Interviewer: The target is a SET domain-containing protein.

Target sequence: MKYKPLPFYLTIKQSEVHGLGLFSLTEIPKDTTIGMTHIEIENDLIRTPLGGFINHADKSNCVKKKHNNKWFLKTNEDIKANQELTLTYDLYKP

Starting binder: SELERLIKQLRKLLRFAKDDSIDYVNLIFGIMKEYALWNGDEKAVERIQKIHDKVKEEFEKEGKLNYEYAEKAVDEGIEIIKKVPNKKYNLYH

Folding the sequences together gives this model.
Amino acid sequence: MKYKPLPFYLTIKQSEVHGLGLFSLTEIPKDTTIGMTHIEIENDLIRTPLGGFINHADKSNCVKKKHNNKWFLKTNEDIKANQELTLTYDLYKP
Amino acid sequence: SELERLIKQLRKLLRFAKDDSIDYVNLIFGIMKEYALWNGDEKAVERIQKIHDKVKEEFEKEGKLNYEYAEKAVDEGIEIIKKVPNKKYNLYH
Repeated sequence: MKYKPLPFYLTIKQSEVHGLGLFSLTEIPKDTTIGMTHIEIENDLIRTPLGGFINHADKSNCVKKKHNNKWFLKTNEDIKANQELTLTYDLYKP
Repeated sequence: SELERLIKQLRKLLRFAKDDSIDYVNLIFGIMKEYALWNGDEKAVERIQKIHDKVKEEFEKEGKLNYEYAEKAVDEGIEIIKKVPNKKYNLYH
């Protein structure tokens, strides 16, 4: 089974916010778990490609949800087709 | 440098790879392709994908992860990304 860094309903394209961004190709209902953004190993928080393409917004449409040593991306509202997905990053991290 | 820190993370992920799963190897190769994609090097993305496909084929064929084979594949991918100048990739958002 081949690794797919993004779910099929997401794409990467130029963002108005910063560089590349993560965009939905379809509508996504609120409270949808999309995939893993980070995994913590030996006190090192390692970012996945999903986590690397999603941009920051102060009022984001997605949230991170922690489960053990992993963080997952989840929609916090209904997402429209062609809408950029965003996450609020912790400002105290480097 | 950002790339040096990235490489350290990739090697850490590899140390945690288990022989009954390809998941960490898939993550490592995903991250290397992400680095190349951010920097617009489509040839690097393709080369890394071919290496990744070979290690997945070996895993499926053997029914387990050959760590030595995976390590060589990761090293090859790392040598590719070392030749991709970092212009747009950042390790932290």

Designer: All structures here are computed, and every statement about binding is a prediction from a modeled interface, not a measurement.

Interviewer: What does K to E at position 56 of the binder do?

Designer: Predicted binding is improved, and this mutant becomes the running best. Neither side chain, on helix 3, keeps a lasting contact with the target. Elsewhere, binder I22 and D23 settle against target K2 and Y3, and binder N26 hydrogen-bonds to the Y3 backbone. A negative charge may suit the target's lysine-rich N-terminus, but any effect looks indirect.

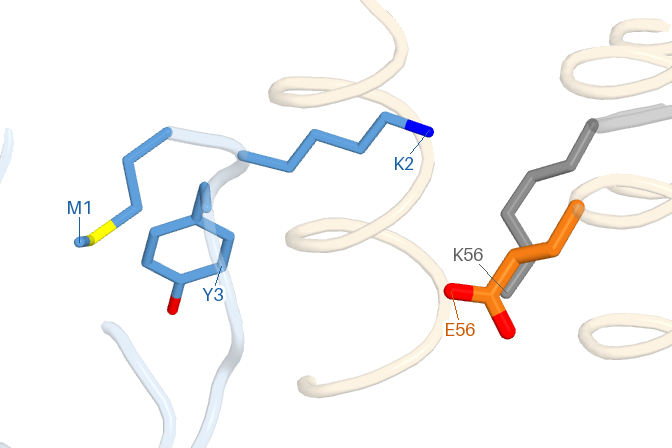
K to E at position 56 with target M1, K2 and Y3, showing the old side chain in gray, the new in orange and the target in blue. In every panel, a dashed line is a polar contact in that particular model; the text follows the consensus of the predictions, so the two can differ.

Interviewer: What about K to L at position 12, R to N at 15, L to W at 37 and H to W at 93, together?

Designer: That mutant ranks far worse. Helix 1 loses the salt bridges from K12 to target D44 and from R15 to target E42. W37 keeps target I12 but loses L20 and F53, while W93 trades target H18 for G51, I54 and Y89. Losing charge pairing on an acidic patch plausibly hurts, though no replacement is isolated.

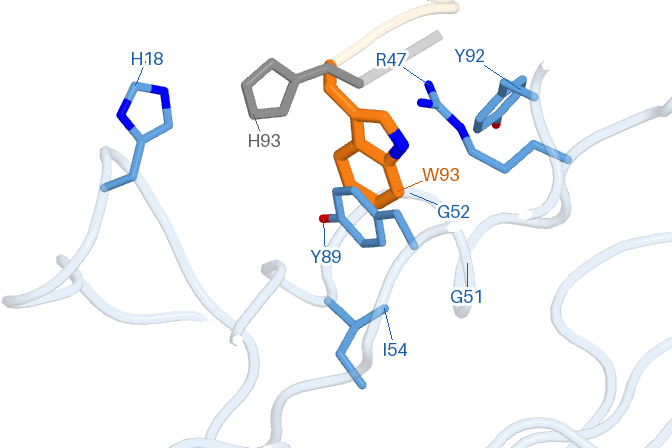
H to W at position 93, with target H18, G51, I54 and Y89.

Interviewer: And D to E at position 23, I to L at 31, K to R at 33 and Y to F at 69?

Designer: It is a far poorer predicted binder, conservative as the replacements look. D23 lay against target K2 and Y3, hydrogen-bonding to the Y3 backbone; the longer E23 only grazes target M1 and K70. Binder N26 also loses its bond to Y3. L31 still meets target P49 and adds T48, R33 brushes target P5, and position 69 stays off the interface. A loosened hold on the N-terminus may be responsible.

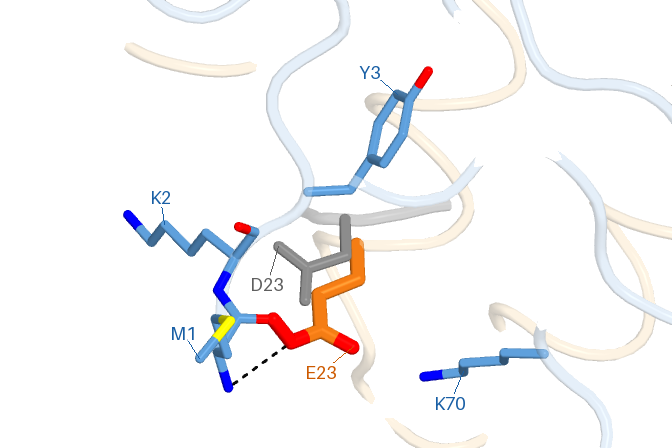
D to E at position 23, with target M1, K2, Y3 and K70.

Interviewer: How does E to Q at position 34 fare?

Designer: It ranks worse. E34, on helix 2, forms a salt bridge with target R47 and rests against P49 and F53. Glutamine keeps that packing and hydrogen-bonds to the P49 backbone, but has no charge to pair with arginine. With the shape so similar, the charge seems to matter.

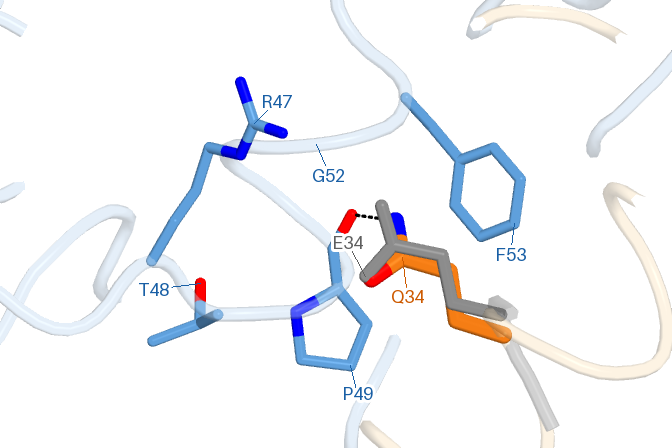
E to Q at position 34, with target R47, P49 and F53.

Interviewer: What happens with W to K at position 38?

Designer: The mutant is predicted to bind more tightly and becomes the running best. The tryptophan on helix 2 covered target G19, L20 and F53. Lysine keeps F53 and adds a hydrogen bond to the target's G52 backbone. That bond may outweigh both the lost packing and the like charge of nearby target R47.

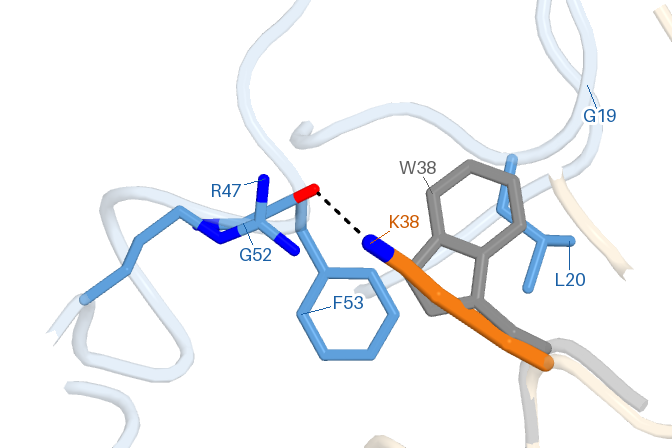
W to K at position 38, with target G19, L20, R47, G52 and F53.

Interviewer: And D to F at position 23?

Designer: Predicted binding is reduced. The ring lies against target Y3 and M36, but gives up the aspartate's contact with K2 and its hydrogen bond to the Y3 backbone. Binder N26 loses its bond there too. Added hydrophobic contact apparently doesn't repay those polar ones.

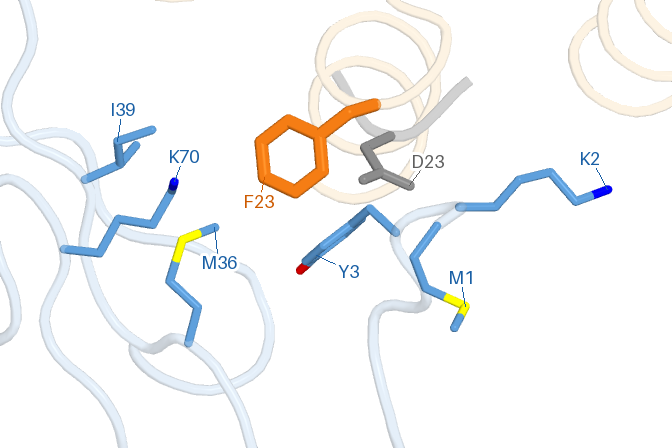
D to F at position 23, with target K2, Y3 and M36.

Interviewer: Take Y to I at position 24, N to D at 26, G to S at 30 and I to Q at 31.

Designer: This ranks far worse, and the binder cannot be placed reliably, so its new contacts are unknown. All these positions lie on helix 2, where Y24 met target I39, N26 bonded to target Y3, and G30 and I31 faced target P49. Crowding that spot or making it polar could hurt, but the blame can't be assigned.

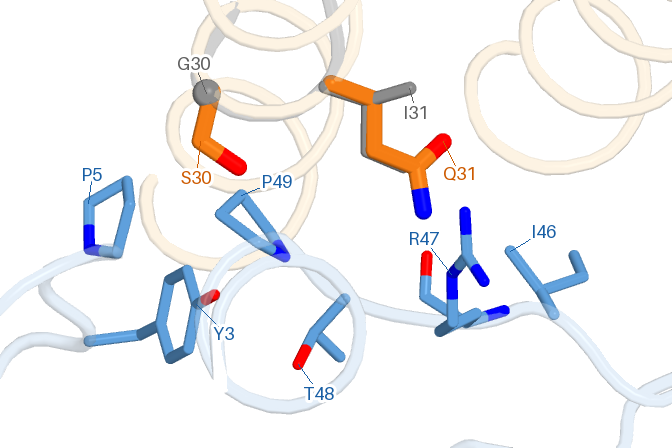
I to Q at position 31 and G to S at 30, laid onto the earlier design's pose, with target Y3, P5, T48 and P49.

Interviewer: What about E to V at position 34?

Designer: It is predicted to bind far more weakly. Valine still touches target P49 and F53 but loses G52 and the R47 salt bridge, and binder L37 slips off target L20. Like glutamine it lacks the charge, and its short, branched shape may explain the larger drop.

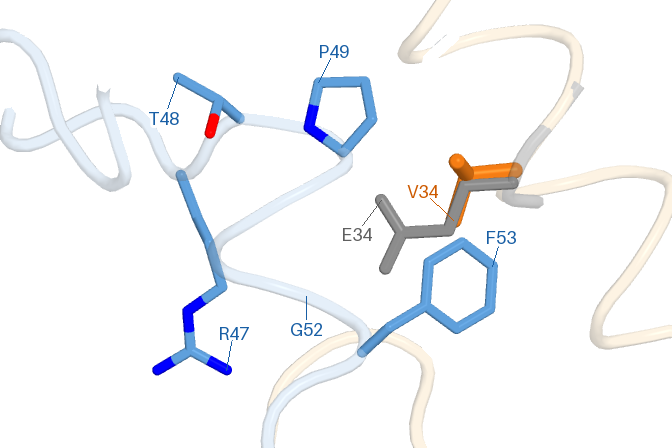
E to V at position 34, with target R47, P49, G52 and F53.

Interviewer: And N to E at position 26?

Designer: That is a poorer predicted binder. Glutamate stays against target Y3 but loses the hydrogen bond to its backbone. It lacks asparagine's amide donor and appears to offer nothing in exchange.

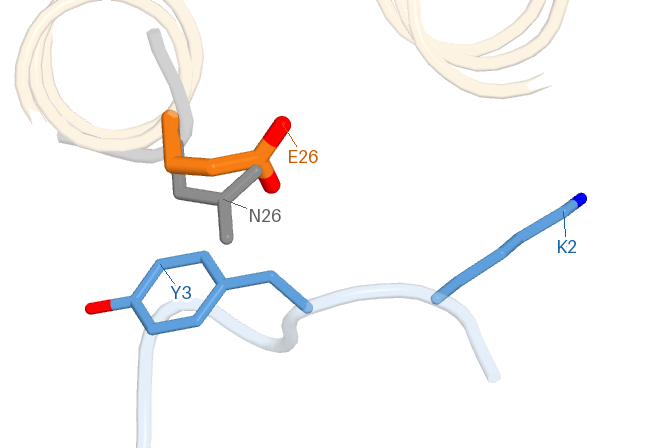
N to E at position 26, with target K2 and Y3.

Interviewer: Suppose we combine D to F at position 23, N to W at 26, I to D at 31 and E to I at 34.

Designer: The mutant ranks far worse, with no trustworthy placement on the target. It replaces the residues that bonded to target Y3 and R47, and puts a charge where I31 met the nonpolar target P49. F23 is already unfavorable alone, and the others may compound it.

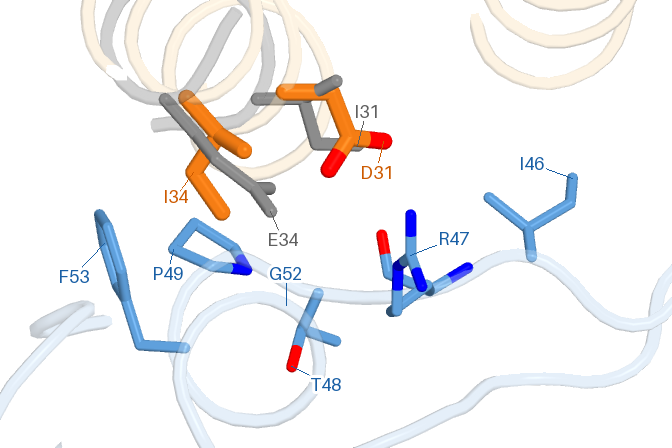
E to I at position 34 and I to D at 31, with target R47, P49 and F53.

Interviewer: What does I to V at position 48 do?

Designer: Predicted binding is essentially unchanged, so the running best stays. Neither residue at this helix 3 position engages the target, which probably explains why trimming a methyl group matters little.

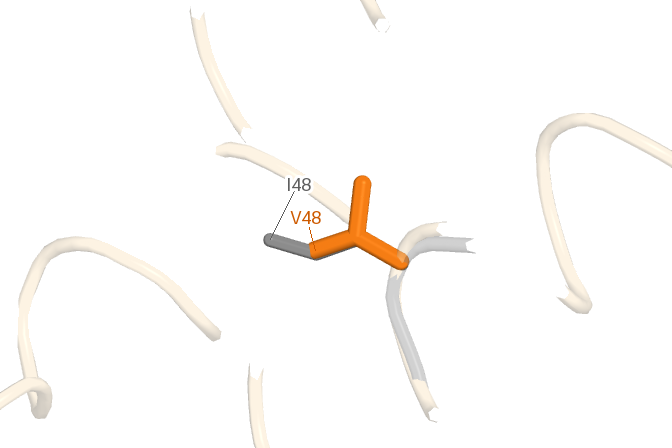
I to V at position 48, with no target residue close enough to draw.

Interviewer: How about N to D at position 26, R to E at 47, N to T at 90 and H to N at 93?

Designer: Predicted binding is improved, and all four carry into the running best. In the binder's tail, T90 makes a backbone hydrogen bond to target R47 that N90 lacked in the previous running best. Position 93 leaves target H18 and hydrogen-bonds to target Y89 and the G51 backbone. Binder position 47 makes no lasting contact either way.

D26 only skims target K4 and P5, and binder residues 23, 26 and 27 release target Y3. However, binder G30 and K33 now engage Y3, and binder K12 bonds to the target's I41 backbone. The anchored tail and shifted grip may both help, but no single replacement can take the credit.

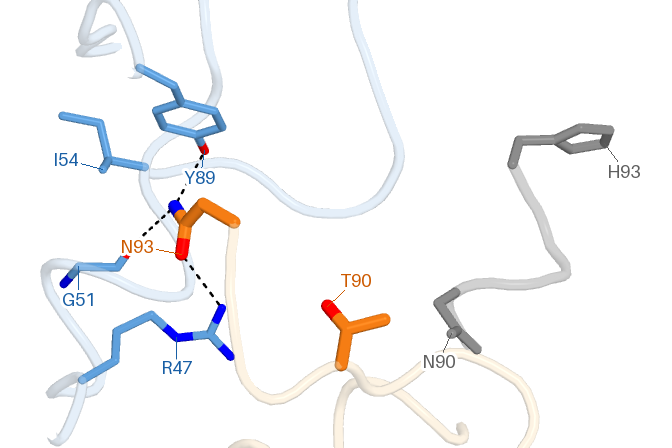
H to N at position 93 and N to T at 90, with the old binder laid onto the new pose, beside target R47, G51 and Y89.

Interviewer: And K to V at position 33, K to P at 38, E to H at 56 and Y to F at 92?

Designer: Predicted binding is greatly reduced. V33 keeps target Y3 but loses a hydrogen bond to the K4 backbone. H56 loses the salt bridge that E56 makes with target K4 in the running best. P38 drops the bond to target G52, hardly reaches F53, and may distort helix 2. F92 gains a backbone bond to target R47, apparently too little to compensate.

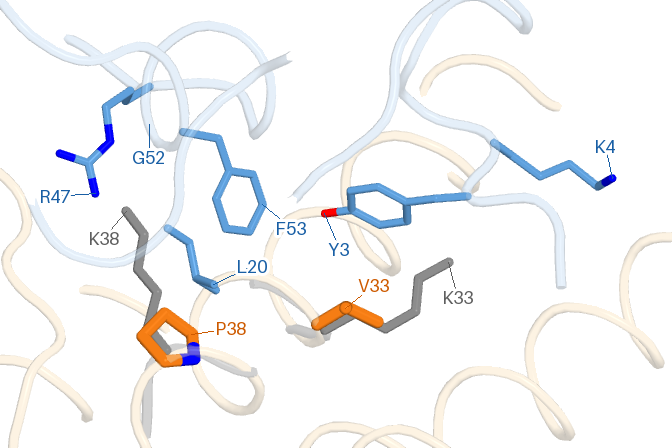
K to P at position 38 and K to V at 33, with target Y3, K4, G52 and F53.

Interviewer: What of F to L at position 16, E to K at 34, L to R at 37 and N to Q at 93?

Designer: It ranks far worse, and its position on the target is too uncertain to read contacts. K34 would put a positive charge by target R47, and R37 another in the hydrophobic patch that L37 filled. Both are plausible culprits, though F16's contact with target I41 and N93's hydrogen bonds are also at stake.

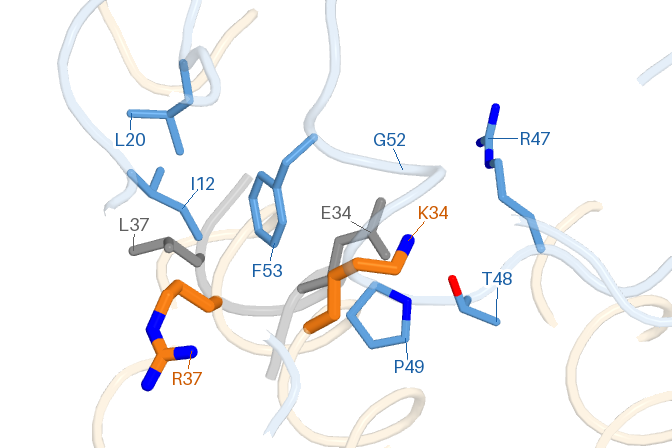
E to K at position 34 and L to R at 37, with target I12, L20, R47 and F53.

Interviewer: And L to H at position 37 alone?

Designer: The mutant is predicted to bind more weakly. Leucine nestles among target M1, I12, L20 and F53, whereas histidine keeps only F53. A flat, polar ring seems a poor fit for this greasy patch.

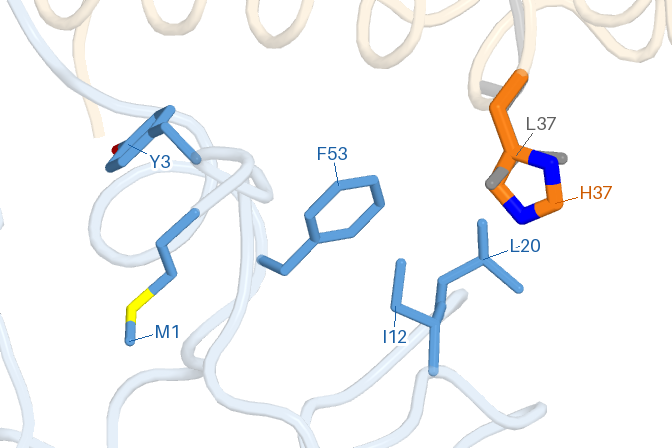
L to H at position 37, with target M1, I12, L20 and F53.

Interviewer: What about F to R at position 16?

Designer: It ranks about the same and isn't kept. On helix 1, F16 leans on target I41 and E42, and arginine retains I41. Binder K12 shifts from I41 toward E42. Arginine's long aliphatic stem may stand in for the ring.

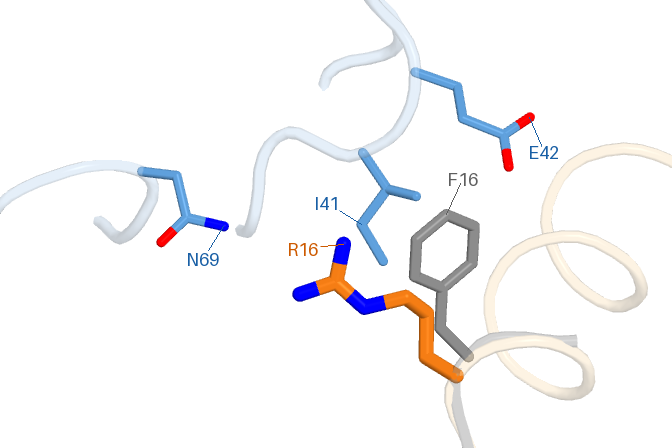
F to R at position 16, with target I41 and E42.

Interviewer: Which design is best overall?

Designer: The one combining E56, K38, D26, E47, T90 and N93, a far better predicted binder than the start, with a confidently modeled interface.

Final sequence: SELERLIKQLRKLLRFAKDDSIDYVDLIFGIMKEYALKNGDEKAVEEIQKIHDKVEEEFEKEGKLNYEYAEKAVDEGIEIIKKVPNKKYTLYN

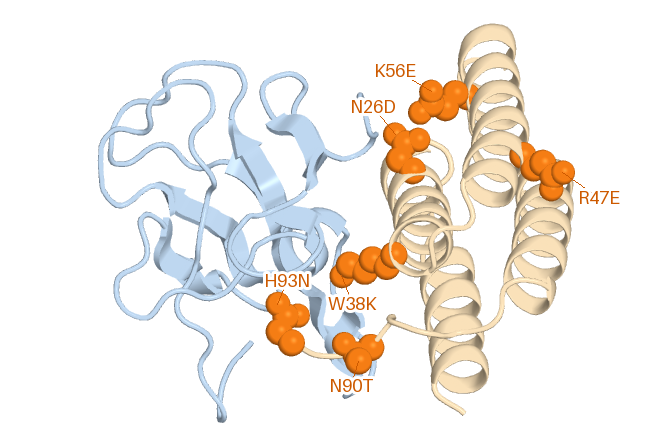
The final complex, with the target pale blue, the binder pale orange and side chains that differ from the start as orange spheres.

Interviewer: So what does this target want from a binder?

Designer: Along helix 2, the predictions favor glutamate at 34 to pair with target R47, leucine at 37 for the patch around target L20 and F53, and lysine over tryptophan at 38, reaching the target's G52 backbone.

Other features have support only from contacts and combined mutants. On helix 1, K12 and R15 pair with target D44 and E42, while Q9 and L13 cover target I46. Hydrophobic I31 meets target P49. Binder G30, K33 and E56 hold target Y3 and K4, and small polar residues at 90 and 93 tie the tail to target R47, G51 and Y89.

Position 16 tolerates arginine, and 48 tolerates valine. The predictions argue against removing the charge at 34, making 37 polar, or giving up hydrogen bonds to the target's N-terminal backbone without forming others.